The target is Enhancer of rudimentary homolog from Batrachochytrium dendrobatidis.

Target sequence: MERQTRSWVEQGMKGTLKKDQHTILLLQAETTQRVWADFSTVEQAMEELISYFEHSLKEKAPNKLTLKYQIADFNRYIDTTPDIGCLVFDHETKSYVPHDKTWIKKQVFTMLRGIVVNK

Starting antibody Fv, numbered sequentially along each chain: VH: EVQLVESGGGLVQPGGSLRLSCAASGFTLSDSRIHWVRQAPGKGLEWVASIRPYFGTTSYADSVKGRFTISADTSKNTAYLQMNSLRAEDTAVYYCARDHYSLTGDIVEVTQGIFEYWGQGTLVTVSS VL: DIQMTQSPSSLSASVGDRVTITCRASQSFYLYVAWYQQKPGKAPKLLIYSDTSLLSGVPSRFSGSRSGTDFTLTISSLQPEDFATYYCQQGRFRPFTFGQGTKVEIK

All structures and binding changes here come from a model's predictions for each variant, not from measurements.

Step 1 combines VH L103I and V108L with VL Y32S and Y49W. In the starting design, our first template, VH Leu103 grazes target Leu112, Ile115 and Val116, while VH Val108 packs against target Tyr69 and pairs with its backbone. VL Tyr32 rests on target Lys58, and VL Tyr49 lies against target Leu65 and hydrogen-bonds to the backbone of target Asn63. Together, the edits are predicted to weaken binding greatly. The variant has no reliable placement on the target, so the damage cannot be traced to one edit. The template stays.

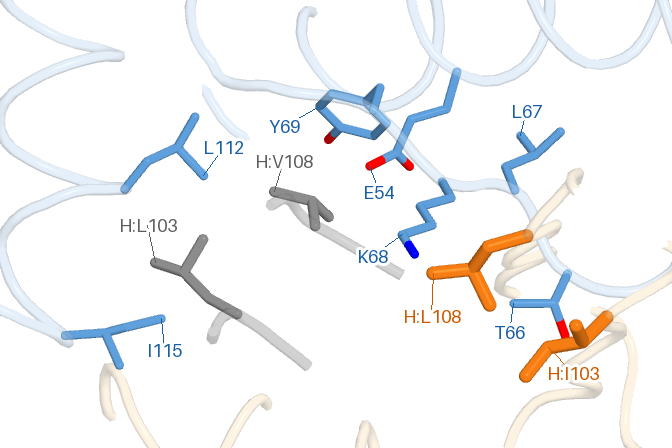
VH V108L and L103I are laid onto the template's pose near target Tyr69, Leu112 and Ile115, with old side chains in gray, new ones in orange and target residues in blue. Only one of the repeated predictions is pictured each time, with dashes for its possible hydrogen bonds; the description keeps to bonds found in a majority of the models.

Step 2 makes VL F29S and S50Q. VL Phe29 has no consistent target contact, whereas VL Ser50 in CDR-L2 hydrogen-bonds to target Lys58. Under these edits, the interface is expected to become weaker, and neither is kept. No dependable pose emerges. Glutamine may be too long to reproduce serine's hydrogen bond, though losing the phenylalanine could also unsettle CDR-L1.

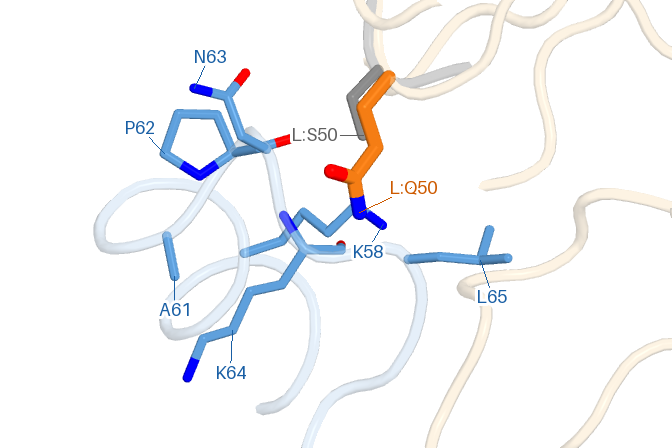
VL S50Q is overlaid on the template's pose beside target Lys58, Pro62 and Asn63.

Step 3 brings in VH Y54F, T57Y and D106P, plus VL G91N. Of the old residues, only VH Asp106 in CDR-H3 steadily engages the target, pairing with the backbone of its Ile71 and forming a salt bridge with its Arg113. The model suggests that this set leaves affinity far lower than before, so it is dropped. The binding geometry is uncertain, but proline is the natural suspect: it has neither a negative charge nor a backbone NH, and it fits poorly into paired strands.

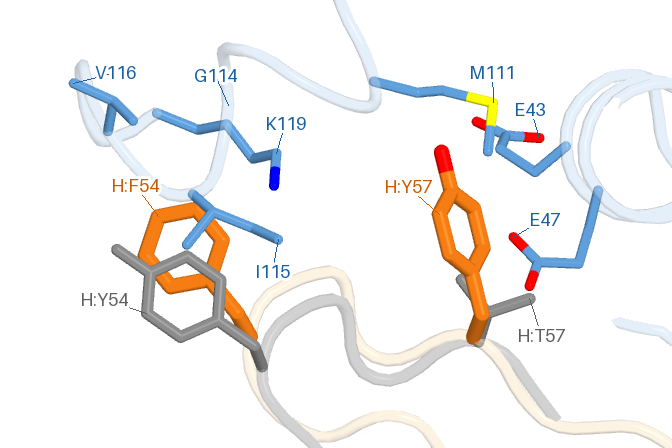
VH Y54F and T57Y are superimposed on the template's pose near target Glu47, Met111 and Gly114.

Step 4 pairs VH T57A with VL Y49E. VH Thr57 makes no regular target contact, and VL Tyr49 is the framework residue that meets target Asn63 and Leu65. With these edits, the modelled complex seems much more loosely bound, and the template is unchanged. There is no trustworthy pose to inspect, but a charged glutamate is probably a poor substitute for an aromatic ring lying against leucine.

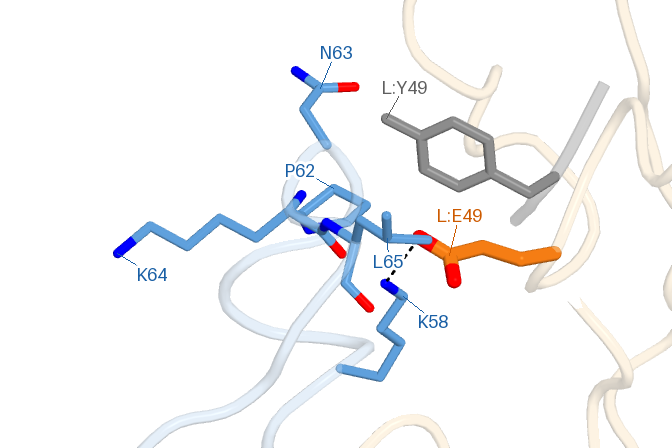
VL Y49E is shown with target Asn63, Lys64 and Leu65.

Step 5 tries VH Y101R, L103F and T111V with VL R92M. VH Tyr101 and Leu103 both brush target Leu112, VH Thr111 sits against target Leu65 and Thr66, and VL Arg92 leans on target Tyr52 and His55. The variant's predicted binding underperforms the template by a wide margin, and it is set aside. The model cannot settle on a placement. Extra charge or bulk near target Leu112 might be responsible, but no edit is tested alone.

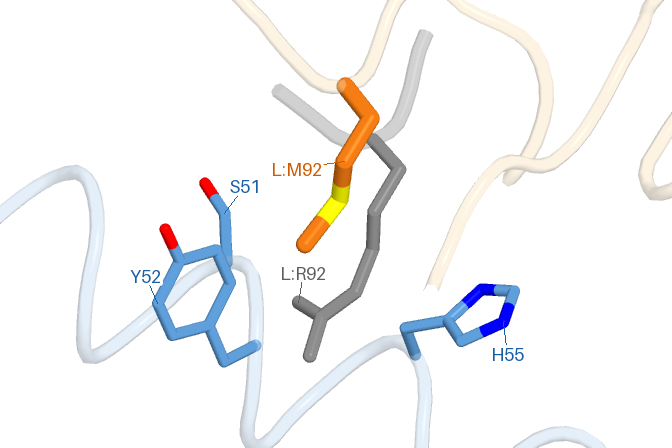
VL R92M appears beside target Ser51, Tyr52 and His55.

Step 6 makes VH Y54W and VL Y49I. VH Tyr54 has no stable target partner, while VL Tyr49 still holds target Asn63 and Leu65. For this binder, the pair is predicted to hinder binding severely and is discarded. The pose is again unresolved. Isoleucine is hydrophobic but cannot form a side-chain hydrogen bond. Since tryptophan, glutamate and isoleucine at VL position 49 all accompany large losses, the site probably needs tyrosine's particular arrangement of ring and hydroxyl.

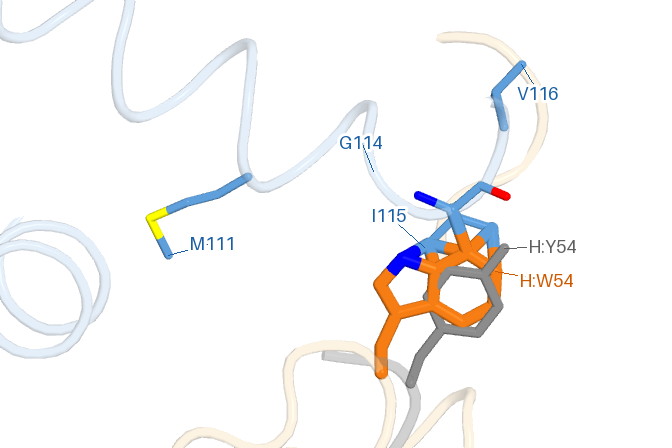
VH Y54W is drawn near target Met111, Gly114 and Ile115.

Step 7 combines VH Y101L and L103S with VL Y30A and S50G. Both old VH residues skim target Leu112, VL Tyr30 lightly touches target His55, and VL Ser50 bonds to target Lys58. These edits sharply weaken computed binding, so the starting design remains the template. No clear pose results. Every replacement is smaller, which could strip away light packing along with the serine's hydrogen bond.

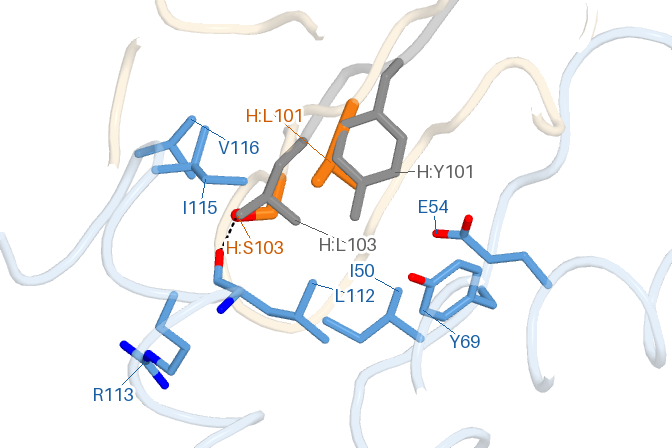
VH L103S and Y101L are shown with target Glu54, Tyr69 and Leu112.

Step 8 makes VL Y30R and R92F. VL Tyr30 in CDR-L1 only just reaches target His55, and VL Arg92 in CDR-L3 lies against target Tyr52 and His55. Under these edits, the interface is predicted to become much stronger, and the variant becomes the template.

The pose shifts. VL Arg30 packs against target His55 and makes a backbone hydrogen bond to it. VL Phe92 spreads over target Glu54, His55 and Lys58, with a backbone hydrogen bond to target Ser51. Elsewhere, VH Arg52 gains a salt bridge with target Glu47, VH Tyr54 meets target Gly114, and VL Phe29 meets target Tyr52. A flat ring plausibly suits the histidine and the aliphatic stems of its charged neighbors, but the credit belongs to the two edits jointly.

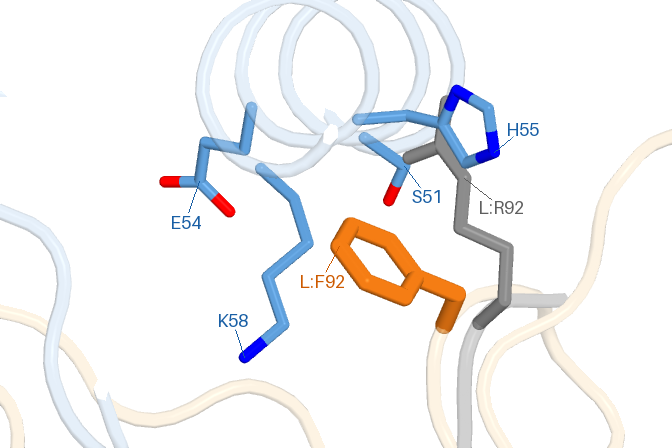
VL R92F is shown against target Ser51, Glu54, His55 and Lys58, with the old binder laid onto the new pose.

Step 9 applies VH F55L and VL S50Q to this template. VH Phe55 in CDR-H2 now contacts target Thr110, Met111 and Gly114, and VL Ser50 hydrogen-bonds to target Lys58 and the backbone of target Pro62. The model suggests that the pair leaves affinity lower than before, so neither carries forward.

VH Leu55 packs against target Met111 and Leu112, but VL Gln50 only skims the target's Lys58 and neighboring loop, without serine's hydrogen bonds. VL Arg94 gains a bond to target Ser51, while VH Leu103 leaves target Arg113 and VL Phe92 leaves target Glu54. As in step 2, glutamine looks too long for the spot, although the lost ring may also matter.

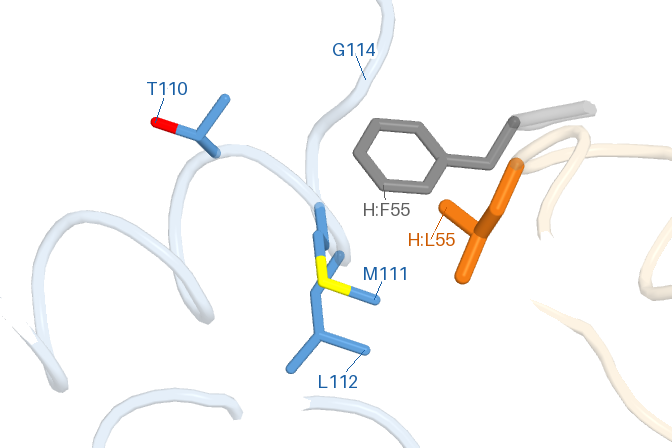
VH F55L appears with target Thr110, Met111, Leu112 and Gly114.

Step 10 makes VH R33Y, Y54R, L103V and Q112V. VH Arg33 has no steady partner. VH Tyr54 rests on target Gly114 and Ile115 and bonds to the glycine's backbone, VH Leu103 contacts target Arg113, and VH Gln112 bonds to target Glu54 and packs against target Leu67. With these edits, the modelled complex seems more tightly bound, and all four enter the template.

The pose moves again. VH Arg54 hydrogen-bonds to the backbone of target Leu112, and both it and VH Val103 pack against that leucine. VH Tyr33 and Val112 make only glancing contacts. VH Phe55 now reaches target Glu47 and Ile50, and VH Thr57 reaches target Gln44, while VL Phe29 loses its packing and VL Arg30 its backbone bond to target His55. The gain may come from seating CDR-H2 more fully against the target's helices, though no single edit can claim it.

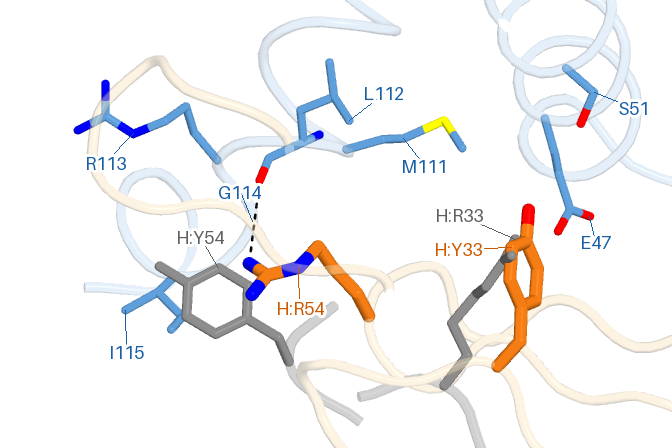
VH Y54R and R33Y are drawn with target Glu47, Ser51, Leu112 and Gly114.

Step 11 tries VH S32A, R52N and V112L with VL R30N. VH Ser32 has no lasting target contact, VH Arg52 forms the salt bridge with target Glu47, and VH Val112 brushes target His55, Leu65 and Leu67. VL Arg30 now bonds to the backbone of target Tyr52, lies on target Ser56 and pairs with the charge of target Glu59. The variant's predicted binding roughly parallels the template, which is retained.

Both asparagines make only faint contact, and VL Arg94 loses a salt bridge with target Glu48. However, VH Leu112 nestles among target Glu54, His55, Lys58 and Leu67, and VH Tyr33 hydrogen-bonds to target Glu47. These gains may offset the lost charge pairs.

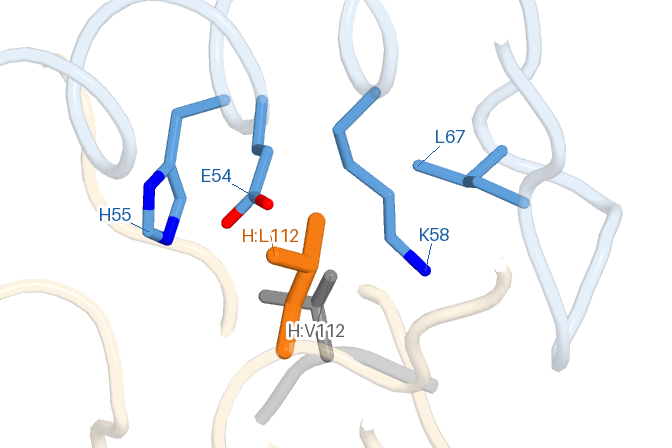
VH V112L is shown among target Glu54, His55, Lys58 and Leu67.

Step 12 makes VH P53L and F55L. VH Pro53 has no consistent target contact, while VH Phe55 sits against target Glu47, Ile50, Met111 and Leu112. For this binder, the edits are expected to hinder binding, and they are not kept.

VH Leu55 touches the same residues as the ring did, and VH Leu53 finds no steady partner, so the contacts at these positions do not explain the loss. Nearby, VH Thr57 lets go of target Gln44 and VH Arg52 gains a salt bridge with target Glu54. Leucine may fill the patch less well, or removing the proline may loosen the loop.

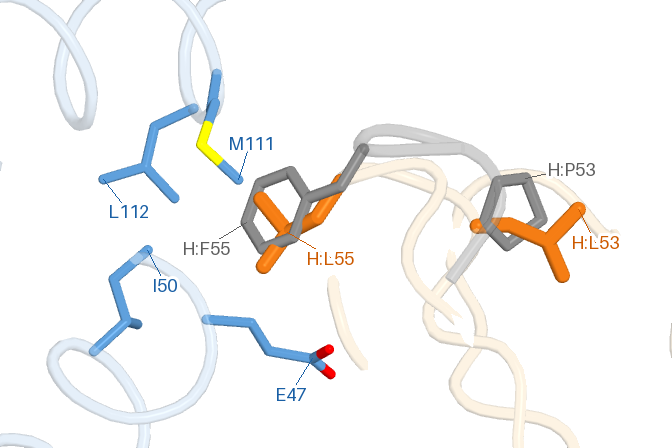
VH F55L and P53L appear beside target Glu47, Ile50, Met111 and Leu112.

Step 13 pairs VH R52L with VL Y32F. VH Arg52 is salt-bridged to target Glu47, and VL Tyr32 rests on target Lys58 and Pro62. The edits leave predicted binding essentially unchanged, and the template stays.

VH Leu52 hardly reaches target Glu47, but VH Tyr33 picks up a hydrogen bond to it, as in step 11. VL Phe32 packs against target Lys58 and Glu59. The salt bridge therefore seems replaceable in this setting, and the hydroxyl at VL position 32 looks dispensable.

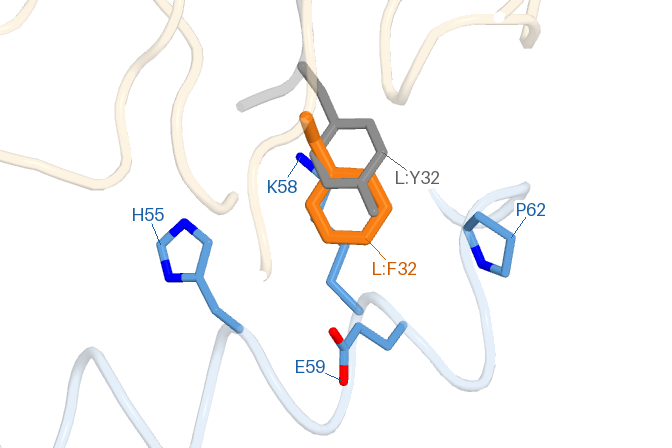
VL Y32F is drawn with target Lys58, Glu59 and Pro62.

Step 14 combines VH F55L with VL G91T. VH Phe55 covers target Glu47, Ile50, Met111 and Leu112, and VL Gly91 has no regular target contact. The model suggests that the pair leaves affinity lower than before, and it is dropped.

VH Leu55 keeps only target Met111, and VL Thr91 gains no steady contact. VH Arg54 loses its hold on target Leu112 and VH Thr57 leaves target Gln44, though new contacts appear elsewhere, such as VL Phe93 on target Tyr52. Every variant containing VH F55L fares worse, which suggests that the ring helps anchor CDR-H2, although that edit never appears alone.

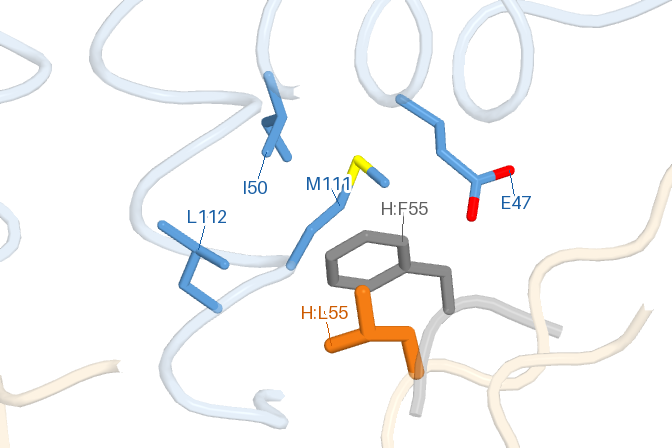
VH F55L is shown next to target Glu47, Ile50, Met111 and Leu112.

The best design overall is the step 10 template, carrying VL Y30R and R92F with VH R33Y, Y54R, L103V and Q112V. It is predicted to bind far better than the start, and its interface is modelled with confidence.

Final sequence: VH: EVQLVESGGGLVQPGGSLRLSCAASGFTLSDSYIHWVRQAPGKGLEWVASIRPRFGTTSYADSVKGRFTISADTSKNTAYLQMNSLRAEDTAVYYCARDHYSVTGDIVEVTVGIFEYWGQGTLVTVSS VL: DIQMTQSPSSLSASVGDRVTITCRASQSFRLYVAWYQQKPGKAPKLLIYSDTSLLSGVPSRFSGSRSGTDFTLTISSLQPEDFATYYCQQGFFRPFTFGQGTKVEIK

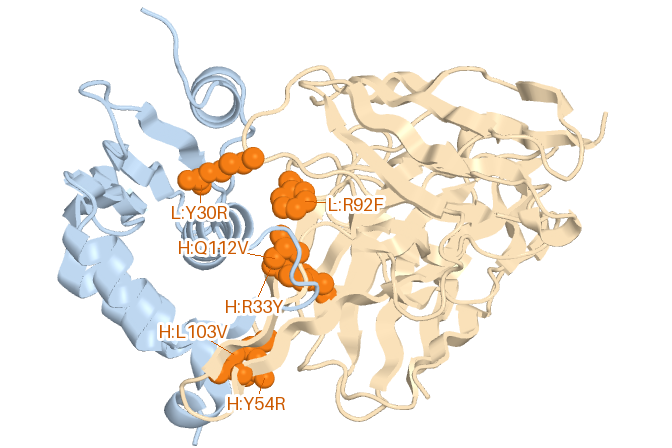
The whole final complex is shown with the target in pale blue, the binder in pale orange and the side chains that differ from the start as orange spheres.

The predictions favor a binder whose CDR-H3 runs along the target's strand, with VH Asp106, Val108 and Val110 pairing backbone to backbone with target Ile71, Tyr69 and Leu67. Acidic side chains at VH positions 106 and 109 complement target Arg113 and Lys68. The hydrophobic patch at target Ile50, Met111 and Leu112 appears to prefer an aromatic ring at VH position 55, accompanied in the best design by VH Arg54 and Val103.

In VL, the predictions favor Tyr49 and a small, polar Ser50 against the target loop from Pro62 to Leu65. They also favor rings at VL positions 32 and 92 around target Lys58, the latter introduced together with VL Arg30. The salt bridges from VH Arg52 and VL Arg30 seem negotiable when other contacts compensate. The changes to avoid, all inferred from combined edits, are replacing VL Tyr49, lengthening or removing the VL Ser50 side chain, swapping VH Phe55 for leucine, and putting proline at VH position 106.